The binder covers a surface where a helical stretch runs beside a β-strand, offering exposed backbone and a mix of aromatic, aliphatic and charged side chains. This surface belongs to an AsnC family transcriptional regulator from Litoreibacter albidus, and the binder is a nanobody. No design here has been made or assayed; all structures and binding effects are predictions.

Target sequence: MSKMVETNHPVDQMDRKILRALQLDASLSQRDLADKVGMSQSACWRRLKALRDSGVINGQTIRINPQRVGLGLTVFVMVRTKHHSSDWLRLFRQKISAIPNVIDFYRIAGEYDYMFKVMAKDMNDFDRVYQLIIAKVDLDAVTSYITMEAIADQKDLPI

Starting nanobody: QVQLVESGGGVVQAGGSLRLSCAASGSNVKFLLMAWYRQAPGNVRRLVAAISFGNGKTNYEDSVRGRFTISRDNAENTVSLQMNSLKPEDTAIYYCNVFSMNLSTYIMRESWGQGTQVTVSS

In silico complex, binder last:
């Protein structure tokens, strides 16, 4: 699969070098970043500004080890919605998104309609989150999978 | 593989009481939470009450708080819903629901009972 299929915001090879370097270490100064990718500071600055202005770079944050902050349980929750009106689904998405422990939320194809990634302290804390979900929405089916080990979950994008 | 047996529904006068019961069974499962839902004609199914098997924490829909009491018997894997001060608007089919974990796969899944009719006459 070719990397450059006609896009409205083309990311060229030098932009990709910048993005790869920042994915590894976003604390790099503009000077150190420019040196690392082999361009002048002014050229690097212009490319960074364009990447931010276009929304290719859409934010900056930190990675946190969940176990070191007491979030020792991750559960993937698959749900099938019983109602399909646009108003009900809009409210459903809003109610689920408001639960802090739901850290990823996807609409999916197949037997289920949505998937959440829930992070909790333990099974008692997950029970609390589950009770919040069922109190807020009526679902046709719920199936949940406990993760036994996070082998790889915070990898860089393959750019 | 999880079976639910509901009982205790019927017809009662407004202001009266009923007690619903739900017994869960299944091989190689751990029951995590049981709940009662209800569905009145022409309405969506809604949660009435839930209770955790692990810590006994309960959750009630606002309209039944103070009138209904959910309780559990972990030895018999049963949950009961004591319904006091019943009103005509409590008329519905009441469904038992259990959230359980398969001990071989660790998949957690809900299972539904067939429902029991509660009718409150004025």
């Amino acid at each position: 699969m070719s990397k450059m299929v006609e896009t409205n915001h083309p990311v060229d090879q030098m932009d990709r070098k910048i993005l790869r370097a920042l994915q590894l270490d976003a604390s790099l100064s503009q000077r150190d970043l420019a040196d690392k990718v082999g361009m002048s500071q002014s050229a690097c600055w212009r490319r960074l500004k364009a990447l931010r202005d276009s929304g290719v770079i859409n934010g900056q944050t930190i990675r946190i080890n969940p176990q070191r902050v007491g979030l020792g349980l991750t559960v993937f929750v698959m749900v099938r919605t019983k109602h399909h009106s646009s108003d009900w689904l809009r409210l459903f998405r809003q109610k689920i998104s408001a639960i802090p422990n739901v850290i990823d939320f996807y609409r999916i194809a197949g037997e289920y309609d949505y998937m959440f990634k829930v992070m909790a302290k333990d099974m008692n804390d997950f029970d609390r989150v589950y009770q919040l979900i069922i109190a807020k929405v009526d679902l046709d089916a719920v199936t949940s999978y406990i993760t036994m080990e996070a082998i790889a979950d915070q990898k860089d994008l393959p750019i | 593989q999880v079976q639910l047996v509901e009982s205790g529904g019927g017809v009662v006068q407004a202001g009266g009481s009923l007690r619903l019961s739900c017994a869960a069974s299944g091989s190689n499962v751990k029951f995590l939470l049981m709940a009662w839902y209800r569905q009145a004609p022409g309405n969506v199914r809604r949660l009435v009450a839930a209770i955790s098997f692990g810590n006994g924490k309960t959750n009630y829909e606002d309209s039944v708080r103070g009138r209904f009491t959910i309780s559990r018997d972990n030895a018999e894997n049963t949950v009961s819903l004591q319904m006091n001060s019943l009103k005509p608007e409590d008329t519905a089919i009441y469904y038992c629901n259990v959230f359980s974990m398969n001990l071989s796969t660790y998949i957690m899944r809900e299972s539904w009972g067939q429902g029991t009719q509660v009718t409150v006459s004025s």

Numbering is sequential along each chain, not by an antibody scheme. Each mutant is built from the working design, the best so far, and compared with it.

Binding after L33N+F99W is predicted to be far worse than that of the starting design. Originally, L33 in the binder's CDR1 rests on the target's Y130 and Q131, while F99 in CDR3 meets target F126 and Y130. The mutant cannot be placed reliably. A polar amide or an oversized ring could disturb this largely hydrophobic patch, but their effects cannot be separated.

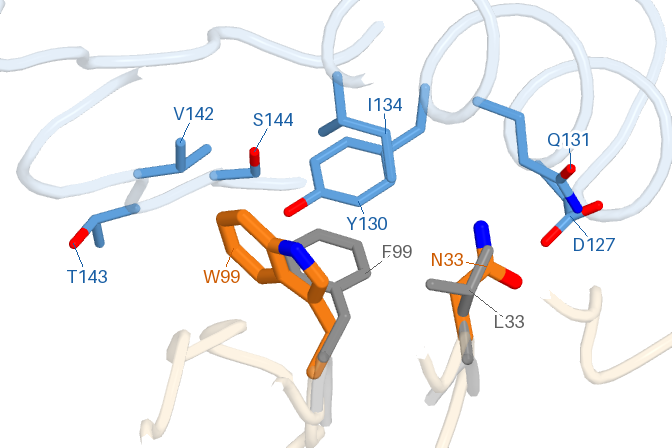
L33N+F99W overlaid on the earlier pose near target Y130 and Q131, with old side chains gray, new ones orange and target residues blue. The close-ups each come from a single predicted structure, whose polar contacts are dashed; only those that persist from model to model count as bonds in the text.

Computed against the working design, N59Y+E110K is strongly negative for binding. N59 in CDR2 only grazes target Q131 and A135, whereas E110 in CDR3 lies against target A141 and V142 and hydrogen-bonds to the V142 backbone. The mutant's position is uncertain. Lysine cannot accept a hydrogen bond as glutamate does, though the added tyrosine bulk may matter as much.

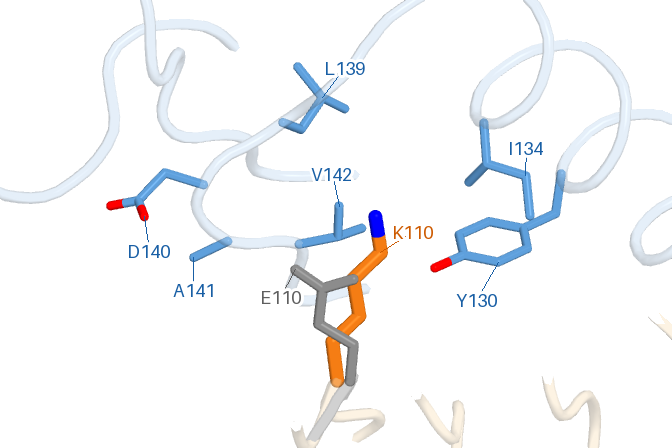
E110K overlaid on the earlier pose, beside target A141 and V142.

Swapped into the working design, K57D+F99I severely impairs predicted binding. K57 in CDR2 makes only slight contact with target Q131, and no dependable arrangement emerges for the mutant. Aspartate may be unwelcome near the target's D127, and isoleucine may cover its F126 and Y130 less well than a flat ring.

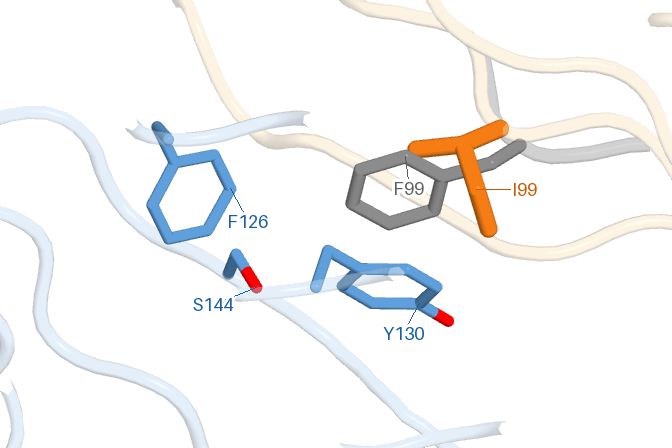
F99I with target F126, Y130 and S144.

For the L33S+Y106R mutant, the expected strength of binding shrinks sharply. The swaps replace the leucine on target Y130 and Q131 and a CDR3 tyrosine lying against target M148. With no credible complex to inspect, the loss of hydrophobic contact at either site is only a possible cause.

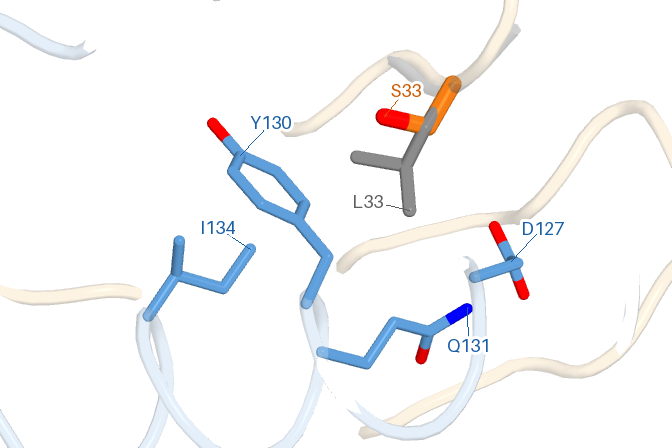
L33S overlaid on the earlier pose, near target Y130 and Q131.

Modelled binding after L33R is much weaker, and the mutant has no well-defined placement. Because this swap stands alone, it shows that binder position 33 is sensitive in itself. A long, charged side chain probably fits poorly where leucine meets the target's Y130 ring, even with the acidic D127 nearby.

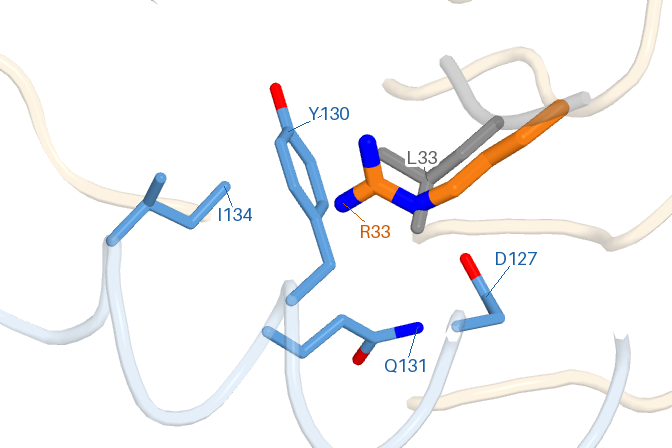
L33R among target D127, Y130, Q131 and I134.

Binding-wise, the L33I+K57R mutant is predicted to be improved. I33 keeps the contact with target Y130 and exchanges Q131 for D127. Where lysine merely brushed Q131, R57 forms a salt bridge with target D127, hydrogen-bonds to the N124 backbone and lies along R128 and Q131, with its own backbone bonding to Q131. The binder's N55 also gains a hydrogen bond to target N124. Arginine's broad guanidinium group suits such a network, though the credit belongs to the pair. Both swaps enter the working design.

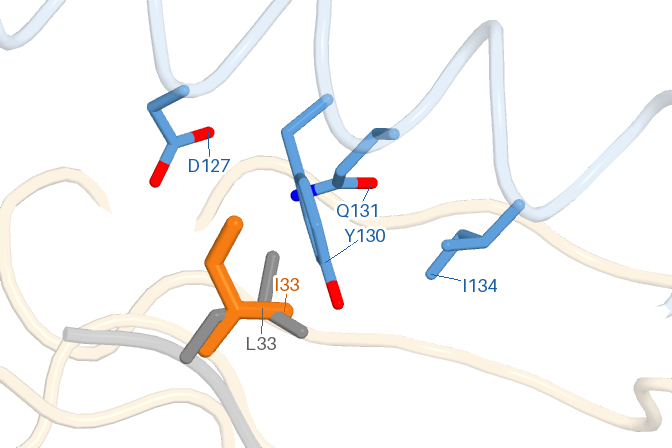
L33I among target D127, Y130, Q131 and I134.

Binding after L32F+Y106E is expected to be far worse than that of the working design. Both binder residues are now peripheral, with L32 in CDR1 skimming target M123 and D127, and Y106 skimming S144 and I146. The mutant finds no reliable position, a result these faint contacts do not explain.

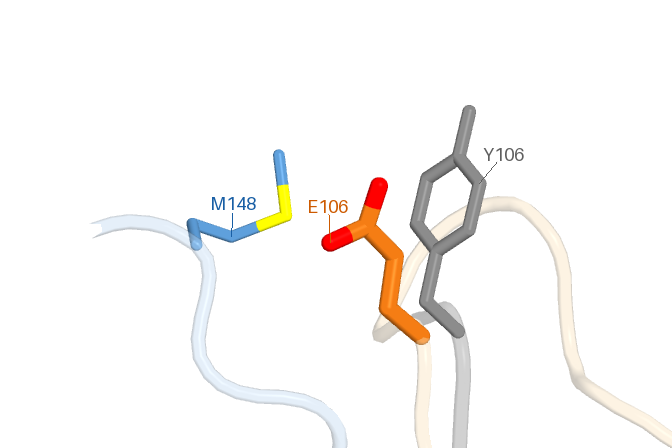
Y106E with target M148.

Set against the working design, I33Y+R57L computes as heavily negative for binding. The mutant's placement is unresolved. Leucine cannot reproduce the salt bridge from R57 to target D127 or its side-chain bond to N124. Tyrosine, in turn, may be too large for the space I33 fills against target D127 and Y130.

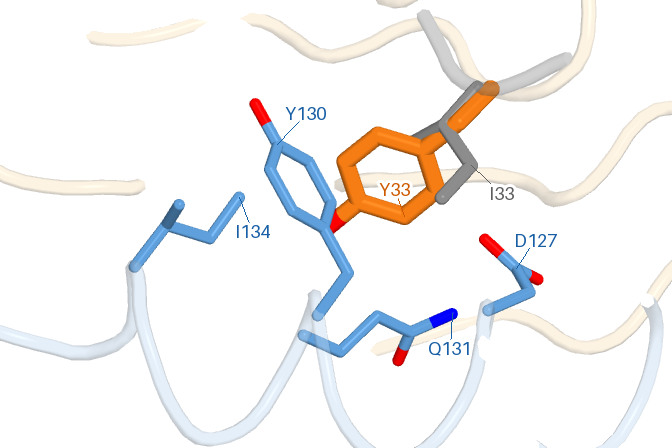
I33Y among target D127, Y130, Q131 and I134.

Introduced into the working design, T58S+Y106W greatly impairs modelled binding. T58 in CDR2 hardly reaches target Q131, and Y106 remains at the edge of the site. No trustworthy complex results. Although both swaps are chemically mild, they might alter loop shape; the contacts themselves offer no explanation.

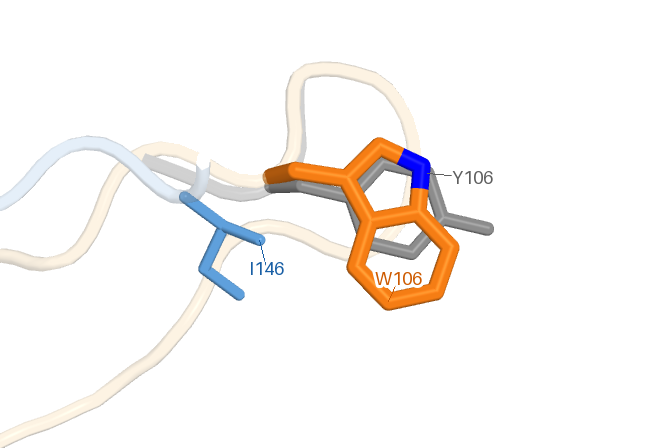
Y106W overlaid on the earlier pose, near target I146.

For the V29F+F99Y mutant, the predicted strength of binding grows. Position 29 in CDR1 has no lasting target contact before or after. Y99 keeps the ring contacts with target F126 and Y130 and adds a hydrogen bond to S144, linking helix and strand. Meanwhile, the binder's E110 gains a hydrogen bond to target Y130, giving up its A141 contact and its side-chain bond to the V142 backbone. The new hydroxyl is the likelier source of the gain, but an indirect effect of F29 is possible. Both swaps are carried forward.

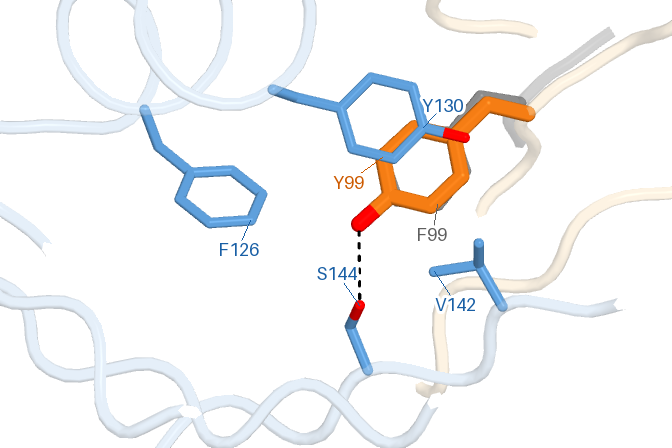
F99Y with target F126, Y130, V142 and S144.

Computed binding after R57Y+I107T is much weaker. Y57 retains the contacts with target R128 and Q131, including the backbone hydrogen bond, but loses the salt bridge to D127. In CDR3, T107 touches target Y145 as isoleucine did. The binder's I33 and A50 settle against target Q131, and its N55 trades a hydrogen bond to N124 for simple contact. Hydrogen bonds from binder N59 to the target's Q131 backbone and from E110 to Y130 also vanish. Added packing seems a poor substitute for these polar links, though the smaller threonine may contribute to the loss.

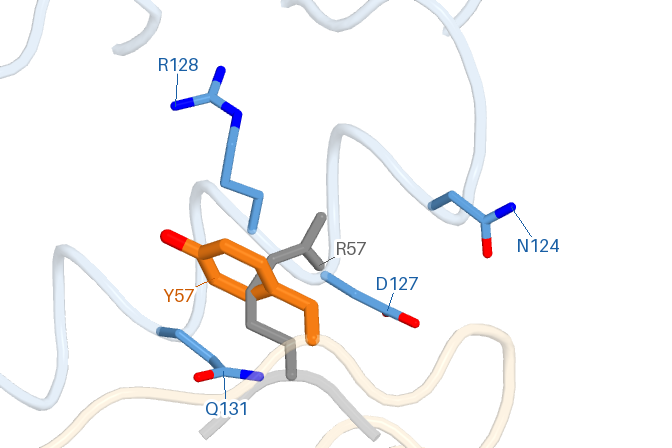
R57Y with target N124, D127, R128 and Q131.

In terms of predicted binding, the M101D mutant is badly impaired. M101 in CDR3 only lightly touches target M123 and I146, and aspartate makes no persistent contact. Farther away, the binder's framework residue R45 loses a hydrogen bond to the target's L139 backbone, and E110 loses its backbone pairing with V142. The methionine may support the loop's shape, or a charge beside hydrophobic residues may shift the loop.

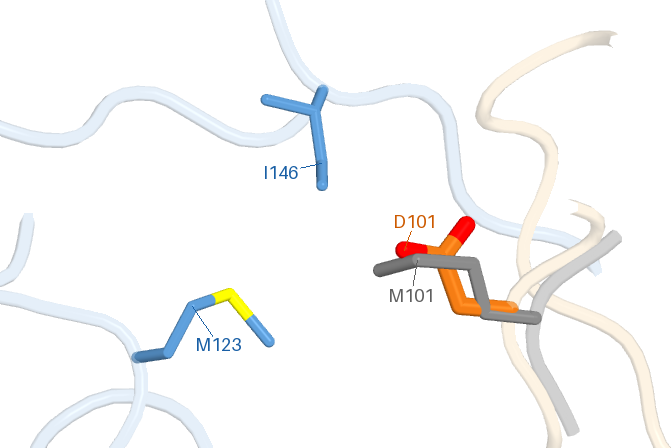
M101D with target M123 and I146.

Binding after A50H+R57Y is modelled as far worse than that of the working design. A50 in CDR2 sits just within reach of target Q131 and I134, where histidine could cause crowding, and tyrosine again removes the charge that pairs with D127. Neither idea can be checked, since the mutant's orientation is uncertain.

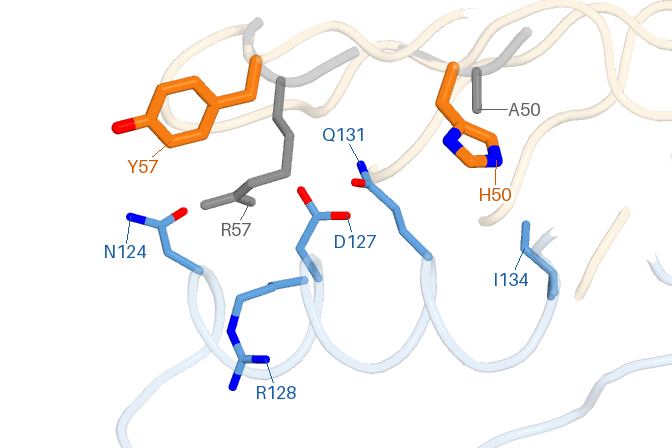
A50H+R57Y with target D127, R128, Q131 and I134.

Compared with the working design, S52T+Y99W gives a strongly negative prediction for binding. S52 in CDR2 hydrogen-bonds to target D127, and Y99 bridges F126, Y130 and S144. The mutant has no convincing placement. Threonine adds a methyl group at a close polar contact, while tryptophan enlarges the ring and drops the hydroxyl. Tryptophan has now fared poorly twice at this position, though never alone.

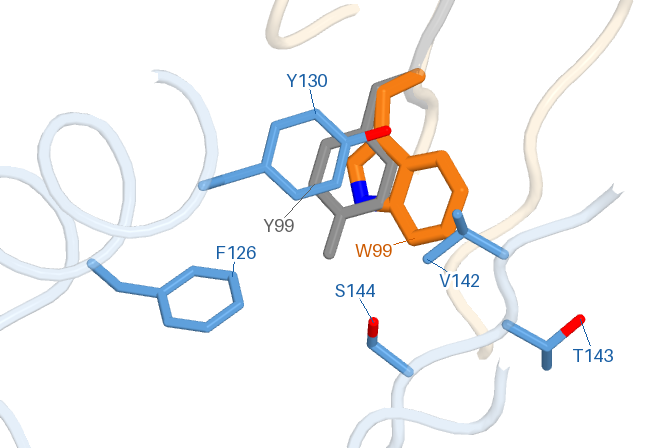
Y99W overlaid on the earlier pose, near target F126, Y130 and S144.

Swapped into the working design, E110M boosts predicted binding. Methionine gives up the hydrogen bond to target Y130, but keeps the contact and backbone pairing with V142 and regains contact with A141. The binder's S52 adds a hydrogen bond to target Q131, and its R45 leans against D138 while releasing the L139 backbone. A flexible, uncharged side chain probably suits the nonpolar A141 and V142 better than a carboxylate, which is costly to strip of water. The swap is kept.

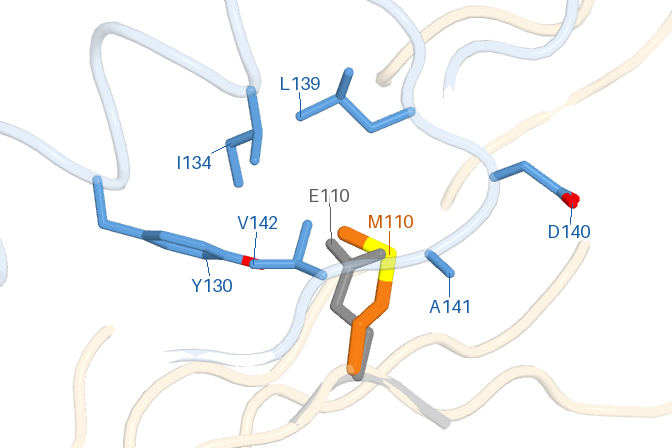
E110M with target Y130, A141 and V142.

The best design overall carries V29F+L33I+K57R+F99Y+E110M. It has a confidently modelled interface and is predicted to bind far better than the starting nanobody.

Final nanobody: QVQLVESGGGVVQAGGSLRLSCAASGSNFKFLIMAWYRQAPGNVRRLVAAISFGNGRTNYEDSVRGRFTISRDNAENTVSLQMNSLKPEDTAIYYCNVYSMNLSTYIMRMSWGQGTQVTVSS

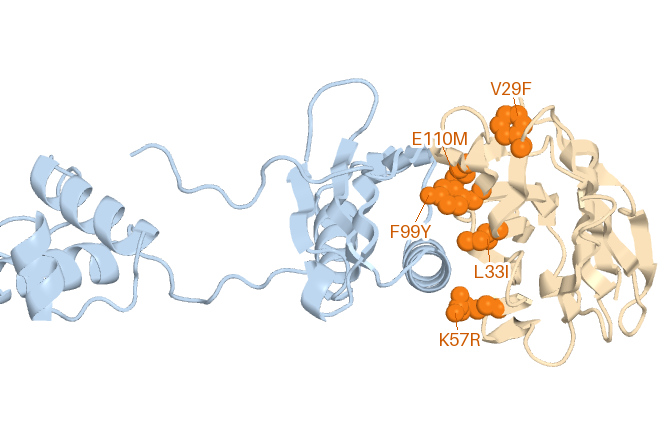
The whole final complex, with the target pale blue, the binder pale orange and the changed side chains as orange spheres.

On the target's helix, the predictions favor a compact aliphatic residue at binder position 33 against Y130, with arginine at 57 and serine at 52 engaging D127 and Q131. Between helix and strand, they favor tyrosine at 99, whose ring meets F126 and Y130 while its hydroxyl reaches S144. Along the strand, binder M108 and M110 combine nonpolar contact with backbone pairing to target S144 and V142, while I107 covers Y145 and R109 bonds to T143. The unaltered framework completes the interface, with L47 on target I134 and A135, V44 on H83, R45 paired with D138 and W112 bonded to the D140 backbone.

The clearest things to avoid are arginine at binder position 33 and aspartate at 101, each unfavorable on its own. On the less certain evidence of paired swaps, the predictions also disfavor small polar or bulky residues at 33, loss of the positive charge at 57, tryptophan or isoleucine at 99, lysine at 110 and replacement of Y106.